Substitutions in a minibinder against bacterial ferredoxin

The target is a bacterial ferredoxin: MSDLCTISFPATDYPPLTLQPHQNLSEHLTIQNSPVLFGCRTGICGTCLVEVFGEISPPQLDEQEMLETLAPQQPNARLACQLNCTKNIEIRRLEK

The starting minibinder is: SKKYRITTLMESRRAIEDIAELLRLLKEKKGLKDPTLIIERAIRKGMPMWKVIIEIPKSKEAERFVETQRRLRENNPKAAEEFGENIREVN

A model of the two together, with the target as the first chain:
């Protein structure tokens, strides 16, 4: 028995999703169940840019460098294709 | 070798527009010079996709960007395998 990770999408009609811990969001989130969009899924395109609130590991240096270019001065910005769900979080799509 | 070449598959036209914008930002803010973007139609597992080829003349800025891309792929090998992406040096 493991703790599950719940992802909520505030200010949208999408109901919360529950994932097994440590699963990558890009493997489970779709246009049918989330407001998040994926393109390359390898971190280059930035289509999956989101705001994340809650307990989550900080971005690794390579993600951080991309975020400095793609979303300067956005402290909660993340690339969803680089996220693994470990604790309950809230996600909002970040419009550029 | 004179250039880096990054090849990747993308699921949507939105992602192509986003990579074009990234390249513009890298030129303006990081001094990246003369990137070339080539886009081709492709099919993966029966699904239409876009094959995107980015060529960047070697420079300090290009090297930094390419190294970041190599590391992102190493941190997410399932996605790297799924989308057939590679990075190489070419003449």

None of these binders has been made or assayed, and all structures and binding effects are computed predictions.

A79K in the binder is predicted to be on par with the starting design, which remains the baseline, the best design so far. In helix 3, A79 rests against target R41. Lysine keeps that contact and brings a positive charge near the arginine, apparently at little net cost.

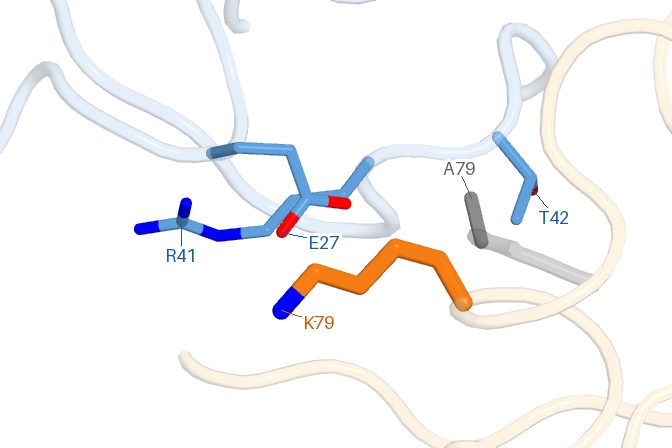
A79K near target E27, R41 and T42, with the old side chain gray, the new one orange and target residues blue. These views use one predicted model apiece and draw its polar contacts as dashes; the text counts only contacts that most of the models share.

For Q69L, predicted affinity shows no real departure from the baseline. Glutamine and leucine both meet target I44 from helix 2. Leucine should suit that hydrophobic neighbor, but binder L22 and F65 lose touch with I44, and binder M10 with target C40, which may cancel any benefit. Q69 stays.

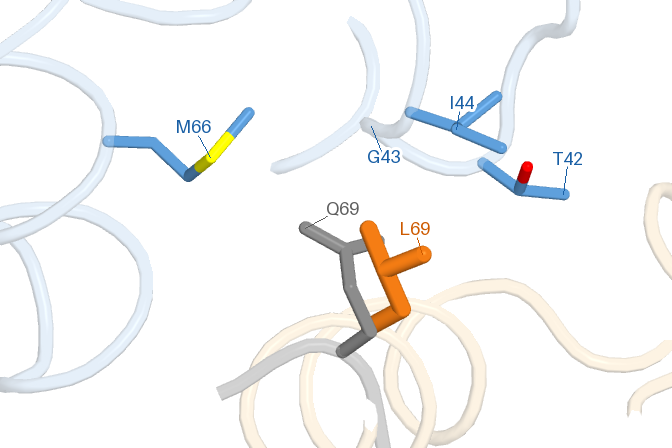
Q69L beside target T42, G43, I44 and M66.

The Q69R and L72I variant is predicted to bind far less strongly and is set aside. R69 still touches target I44 and adds a hydrogen bond to the backbone of target G43. Further along helix 2, L72 sits among target G43, D62, E63 and Q82, whereas I72 reaches only D62 and M66. Either a charge beside I44 or the poorer fit of a beta-branched side chain could be responsible.

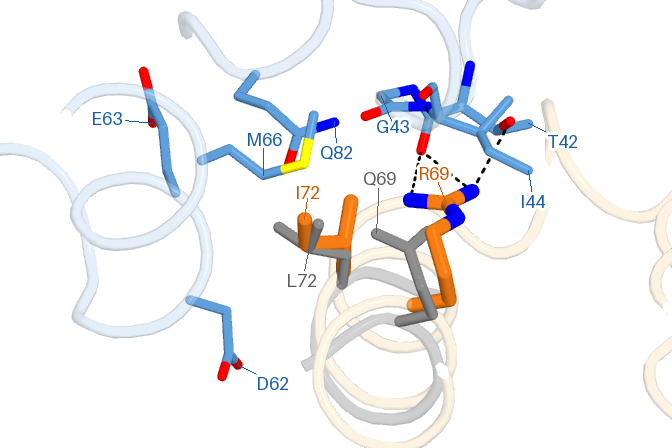
Q69R and L72I with target G43, I44, D62, E63, M66 and Q82.

Variant I6K behaves in the model as a binder equivalent to the baseline and is not kept. Lysine in strand 1 contacts target I44 as isoleucine does, presumably through the hydrocarbon part of its side chain. Binder A15 parts from target C45, and binder F65 from I44, without an evident penalty.

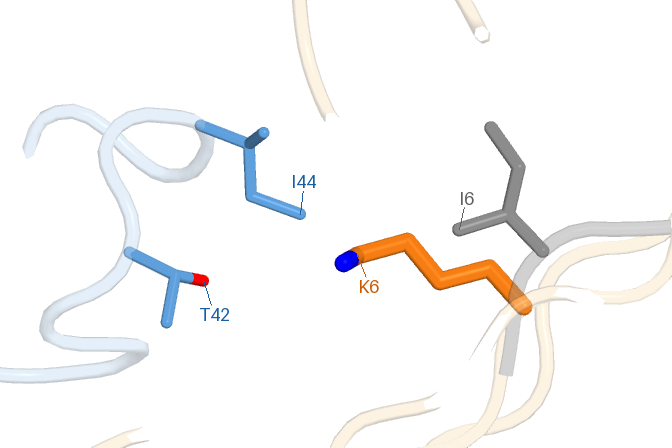
I6K next to target T42 and I44.

The I54V and L72Y variant is expected to lose much of its affinity, so the baseline stands. I54, in strand 3, only grazes target I44, and valine has no consistent contact. Y72 leaves the site that holds leucine, instead hydrogen bonding to target S26 and lying against R41 and T42. The binder shifts, and its A15 loses target G39 and C45. This suggests that tyrosine is too large for the site, although its effect is not isolated.

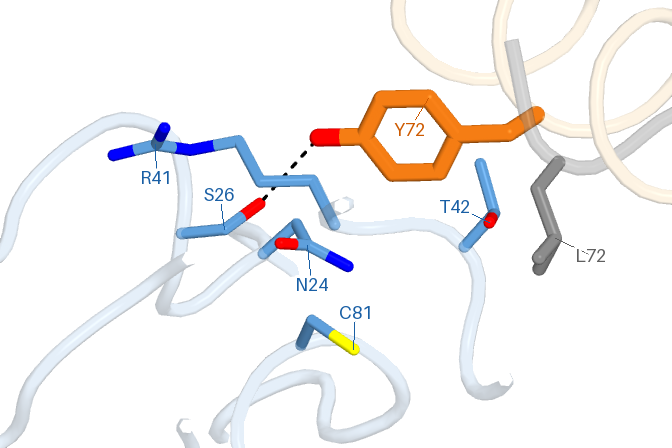
L72Y, with the old binder laid onto the new pose, near target N24, S26, R41, T42 and C81.

Q69M with F83L gives a binder predicted to be better than the baseline, and both substitutions are carried forward. M69 keeps the contact with target I44 using a flexible, nonpolar side chain, while position 83 in helix 3 trades target R41 for C40. Hydrogen bonds appear from binder K29 to the backbone of target T69 and from binder T68 to target D62, although binder M10 loses C40 and binder L22 and F65 lose I44. The gain cannot be assigned to either substitution alone.

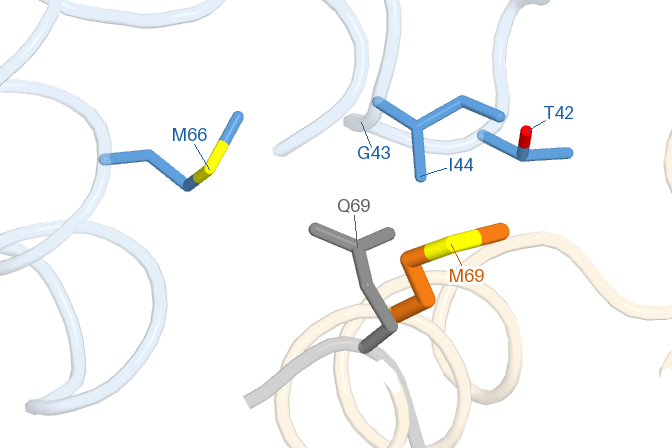
Q69M beside target T42, G43, I44 and M66.

With K29R and M69T, computed affinity is about that of the new baseline, and neither is adopted. R29 in helix 1 preserves the hydrogen bond to the backbone of target T69 and also reaches P72. The binder's new threonine still touches target I44. Elsewhere, a salt bridge forms between binder K30 and target E68 while the one between binder E11 and target R41 breaks, so gains and losses may balance.

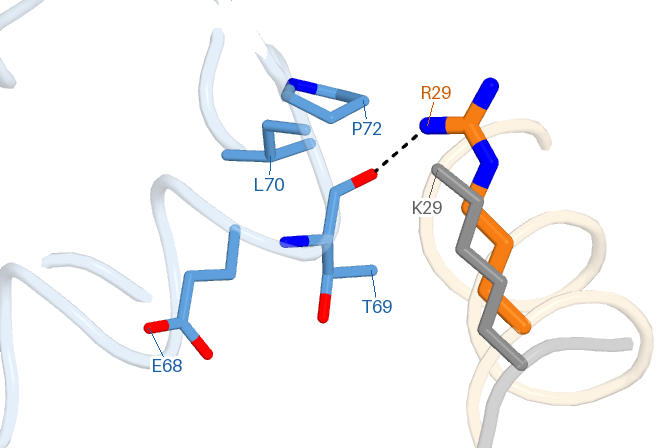
K29R near target E68, T69, L70 and P72.

The I19M and A79H variant is predicted to bind about as strongly as the baseline. In helix 1, M19 settles against target I44 and C45, which I19 only brushes. H79 lies against target E27 and R41, where alanine has just a glancing contact with R41 and T42. Binder R73 loses target T42. The closer packing brings no clear advantage, and both substitutions are dropped.

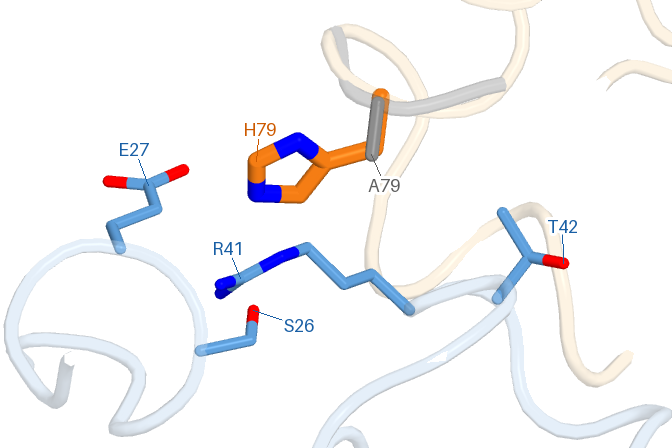
A79H with target S26, E27, R41 and T42.

Variant L22M behaves as an improved binder in the model and becomes the baseline. From helix 1, leucine touches target M66 and L70, whereas methionine spans I44 and L70. Binder F65 also gains contact with target I44 and M66, and binder M10 returns to target C40. An unbranched, flexible side chain plausibly fits this hydrophobic patch while leaving its neighbors room to pack.

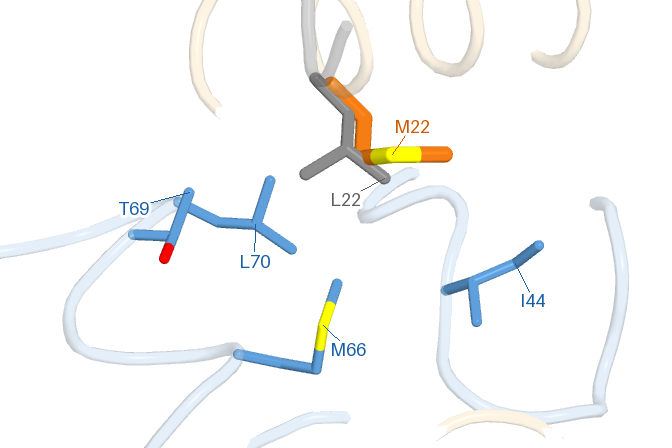
L22M among target I44, M66, T69 and L70.

The E11D and L83F variant is expected to gain affinity, and it is the next baseline. D11, in the loop before helix 1, holds the salt bridge to target R41 with a shorter side chain. L83 scarcely reaches target G39 and C40, while the restored phenylalanine lies against R41. Binder N76 also picks up packing with target N24. Flanking the arginine with a carboxylate and an aromatic ring may be favorable, but the two contributions are not separated.

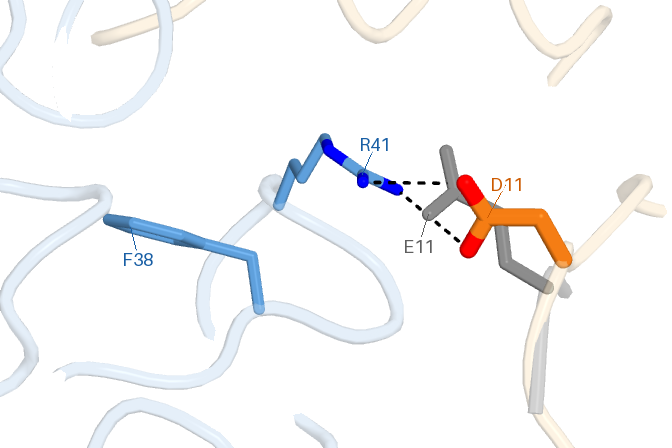
E11D beside target F38 and R41.

D11S with D18Q makes a binder predicted to be far poorer than the baseline, and both aspartates stay. Serine gives up the salt bridge to target R41 and finds no stable partner. In helix 1, D18 hydrogen bonds to target T47 and pairs with target K96, whereas glutamine merely rests against G46 and T47. Losing these charge pairs is a likely cause, though binder M22 and F65 also come away from target I44.

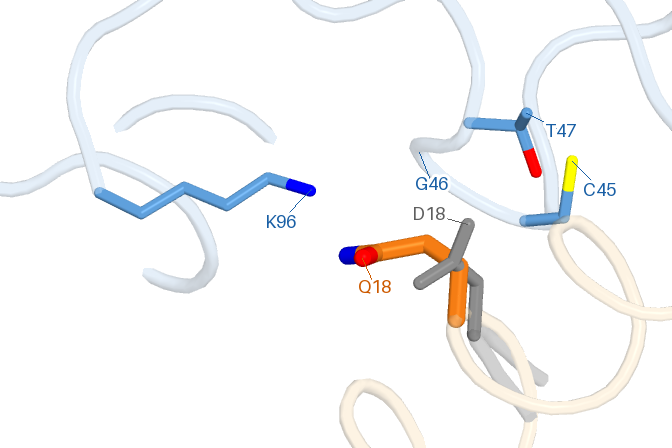
D18Q near target C45, G46, T47 and K96.

For M69F with E85P, predicted affinity is essentially unchanged, as is the baseline. F69 retains target I44 and adds M66, but binder F65 loses both, so one ring may simply take over from the other. Proline at loop position 85 stays against target T42 without the hydrogen bond that glutamate makes, which suggests that this bond is dispensable here.

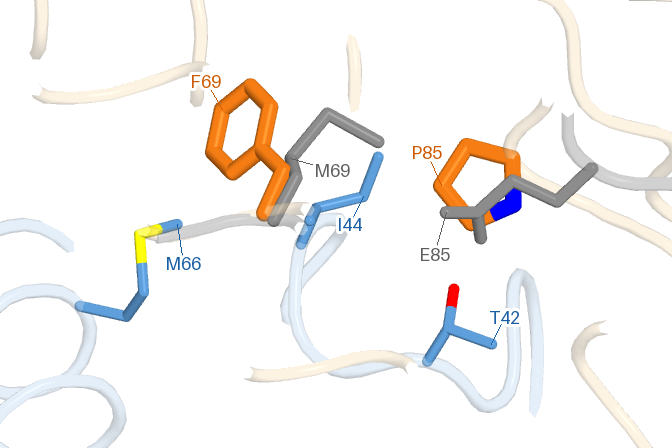
M69F and E85P with target T42, I44 and M66.

The A15N variant is predicted to bind far less strongly and is discarded. A15 in helix 1 sits against target G39. Asparagine keeps that contact and adds hydrogen bonds to target T47 and the backbone of C40, while binder I19 loses target I44 and binder N76 no longer packs against target N24. The contacts alone do not explain so large a drop. A larger polar group may be costly to bury where the helix runs close to the target loop.

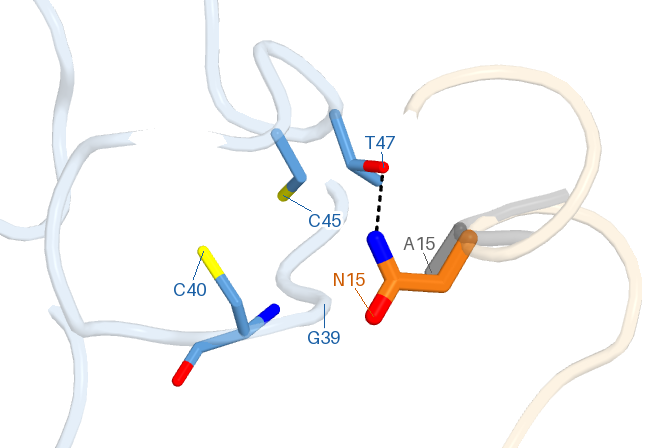
A15N among target G39, C40, C45 and T47.

The variant carrying A15Y and D18G is modelled as a severely compromised binder and is not kept. Tyrosine spreads over target F38, G39 and T47, but glycine forfeits the aspartate's links to target T47 and K96 and only skims C45. The salt bridge from binder D11 to target R41 also disappears. Crowding at 15, lost charge pairing and glycine's tendency to destabilize a helix could all contribute.

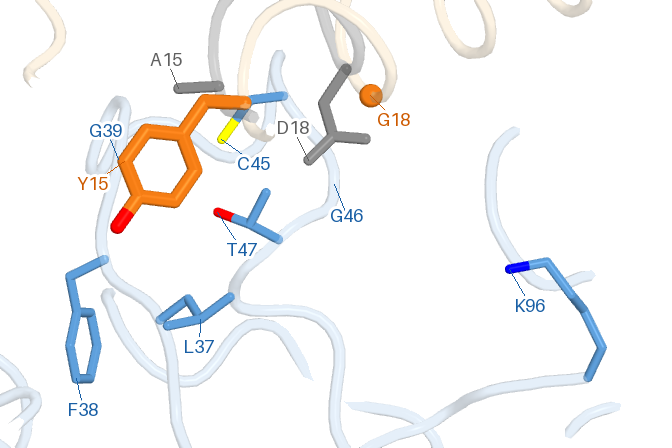
A15Y and D18G with target F38, G39, C45, T47 and K96.

The I19T and R71E variant is expected to suffer a large loss of affinity, leaving the baseline in place. The smaller, more polar threonine hardly reaches target I44 and C45, against which isoleucine packs. In helix 2, R71 forms a salt bridge with target D62, and glutamate puts a negative charge beside that same carboxylate. Both changes look unfavorable, and their shares of the loss are unknown.

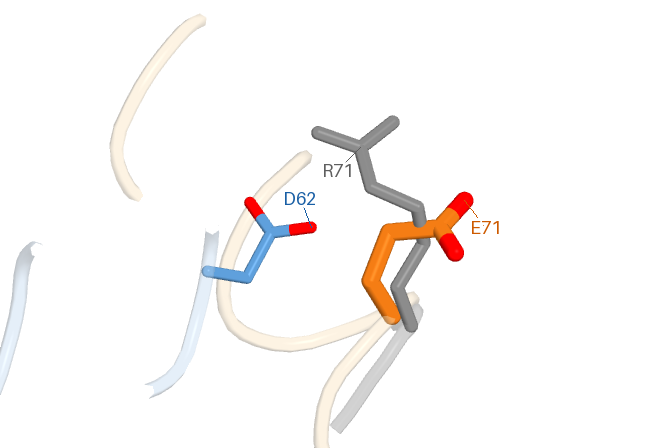
R71E next to target D62.

L72F in the binder is predicted to be far poorer than the baseline, so leucine stays. L72 nestles among target G43, D62, E63 and Q82, with a backbone hydrogen bond to Q82. Phenylalanine touches the same residues plus target T42, M66 and L79, but the hydrogen bond is gone, and binder I19 and F65 lose target I44. The ring probably overfills the site and disturbs the packing around it, despite its wider reach.

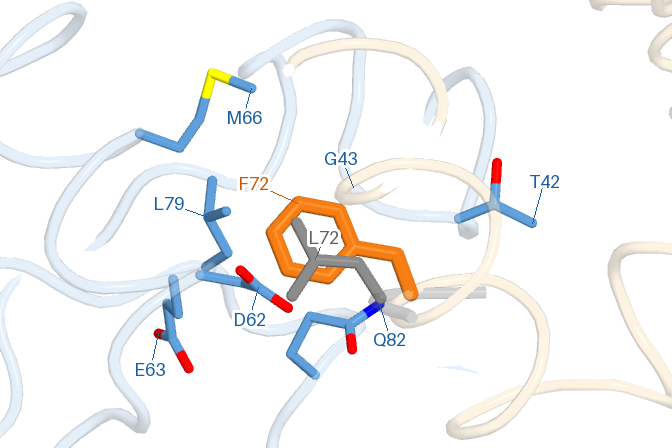
L72F among target T42, G43, D62, E63, M66, L79 and Q82.

With M22Y and L72I, computed affinity declines steeply from the baseline, and neither is retained. Y22 keeps target L70 but exchanges I44 for M66 and T69. Binder F65 loses target I44 and M66, and binder M10 loses target C40. Here I72 preserves leucine's contacts, including the backbone hydrogen bond. That points toward tyrosine as the disturbance, although L72I also appears in an earlier, much weaker variant and cannot be cleared.

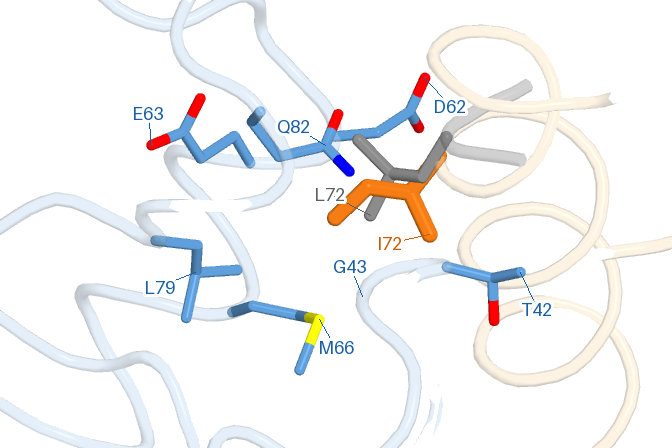
L72I with target G43, D62, E63, M66 and Q82.

The M22L and K30L variant is predicted to bind much less strongly and is set aside. L22 touches target C45 in place of I44 and L70. Position 30 in helix 1 is marginal either way, with lysine grazing target E65 and T69 and leucine only T69. The binder moves on the target, and its D11 loses the salt bridge to target R41. Earlier baselines accommodate leucine at 22, so K30L or the combination may contribute, in a way the local contacts do not reveal.

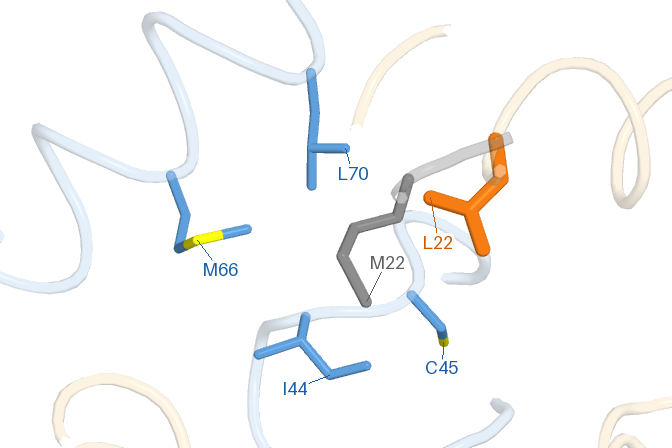
M22L near target I44, C45, M66 and L70.

The variant with M22F and K29R behaves in the model as a weaker binder, and the baseline holds. F22 keeps target I44 and L70 and adds M66 and T69, while R29 keeps the hydrogen bond to the T69 backbone and adds target P72. However, binder L25 loses T69 and L70, and binder F65 loses I44. Since K29R is tolerated in an earlier pair, the likelier cause is the ring displacing its neighbors.

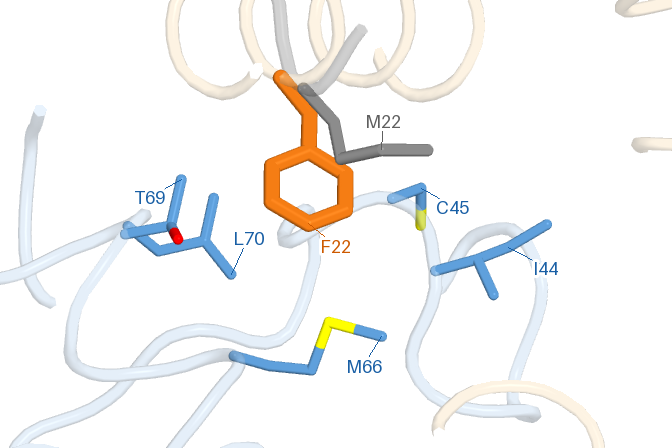
M22F among target I44, C45, M66, T69 and L70.

The best design overall carries E11D, L22M and Q69M, and is predicted to bind far better than the start: SKKYRITTLMDSRRAIEDIAEMLRLLKEKKGLKDPTLIIERAIRKGMPMWKVIIEIPKSKEAERFVETMRRLRENNPKAAEEFGENIREVN

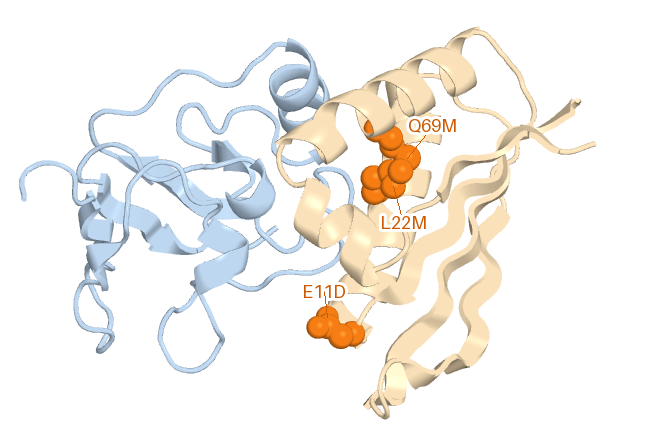
The final complex, with the target pale blue, the binder pale orange and the side chains that differ from the start as orange spheres.

The predictions favor a binder that covers the target's hydrophobic I44, M66 and L70 with well-fitted nonpolar side chains, here I19, M22, L25, F65 and M69. Methionine is preferred at 22, where both variants with an aromatic ring fare worse. Position 69 is more permissive, with threonine and phenylalanine each matching methionine as part of a pair, although the variant containing arginine does badly. The clearest constraints are a small alanine at 15, against target G39, and leucine at 72, among target G43, D62, E63 and Q82. At each, a single larger replacement adds contacts yet sharply lowers predicted affinity.

Around this core, the predictions favor complementary charges: binder D11 with target R41, binder D18 with target K96, and binder R71 with target D62, with binder F83 also lying against R41. The support for these comes from paired substitutions, so their individual weights are uncertain. Binder positions 6, 79 and 85 appear to tolerate the changes tried. The predictions argue against added bulk at 15 and 72, rings at 22, and removing or reversing the paired charges.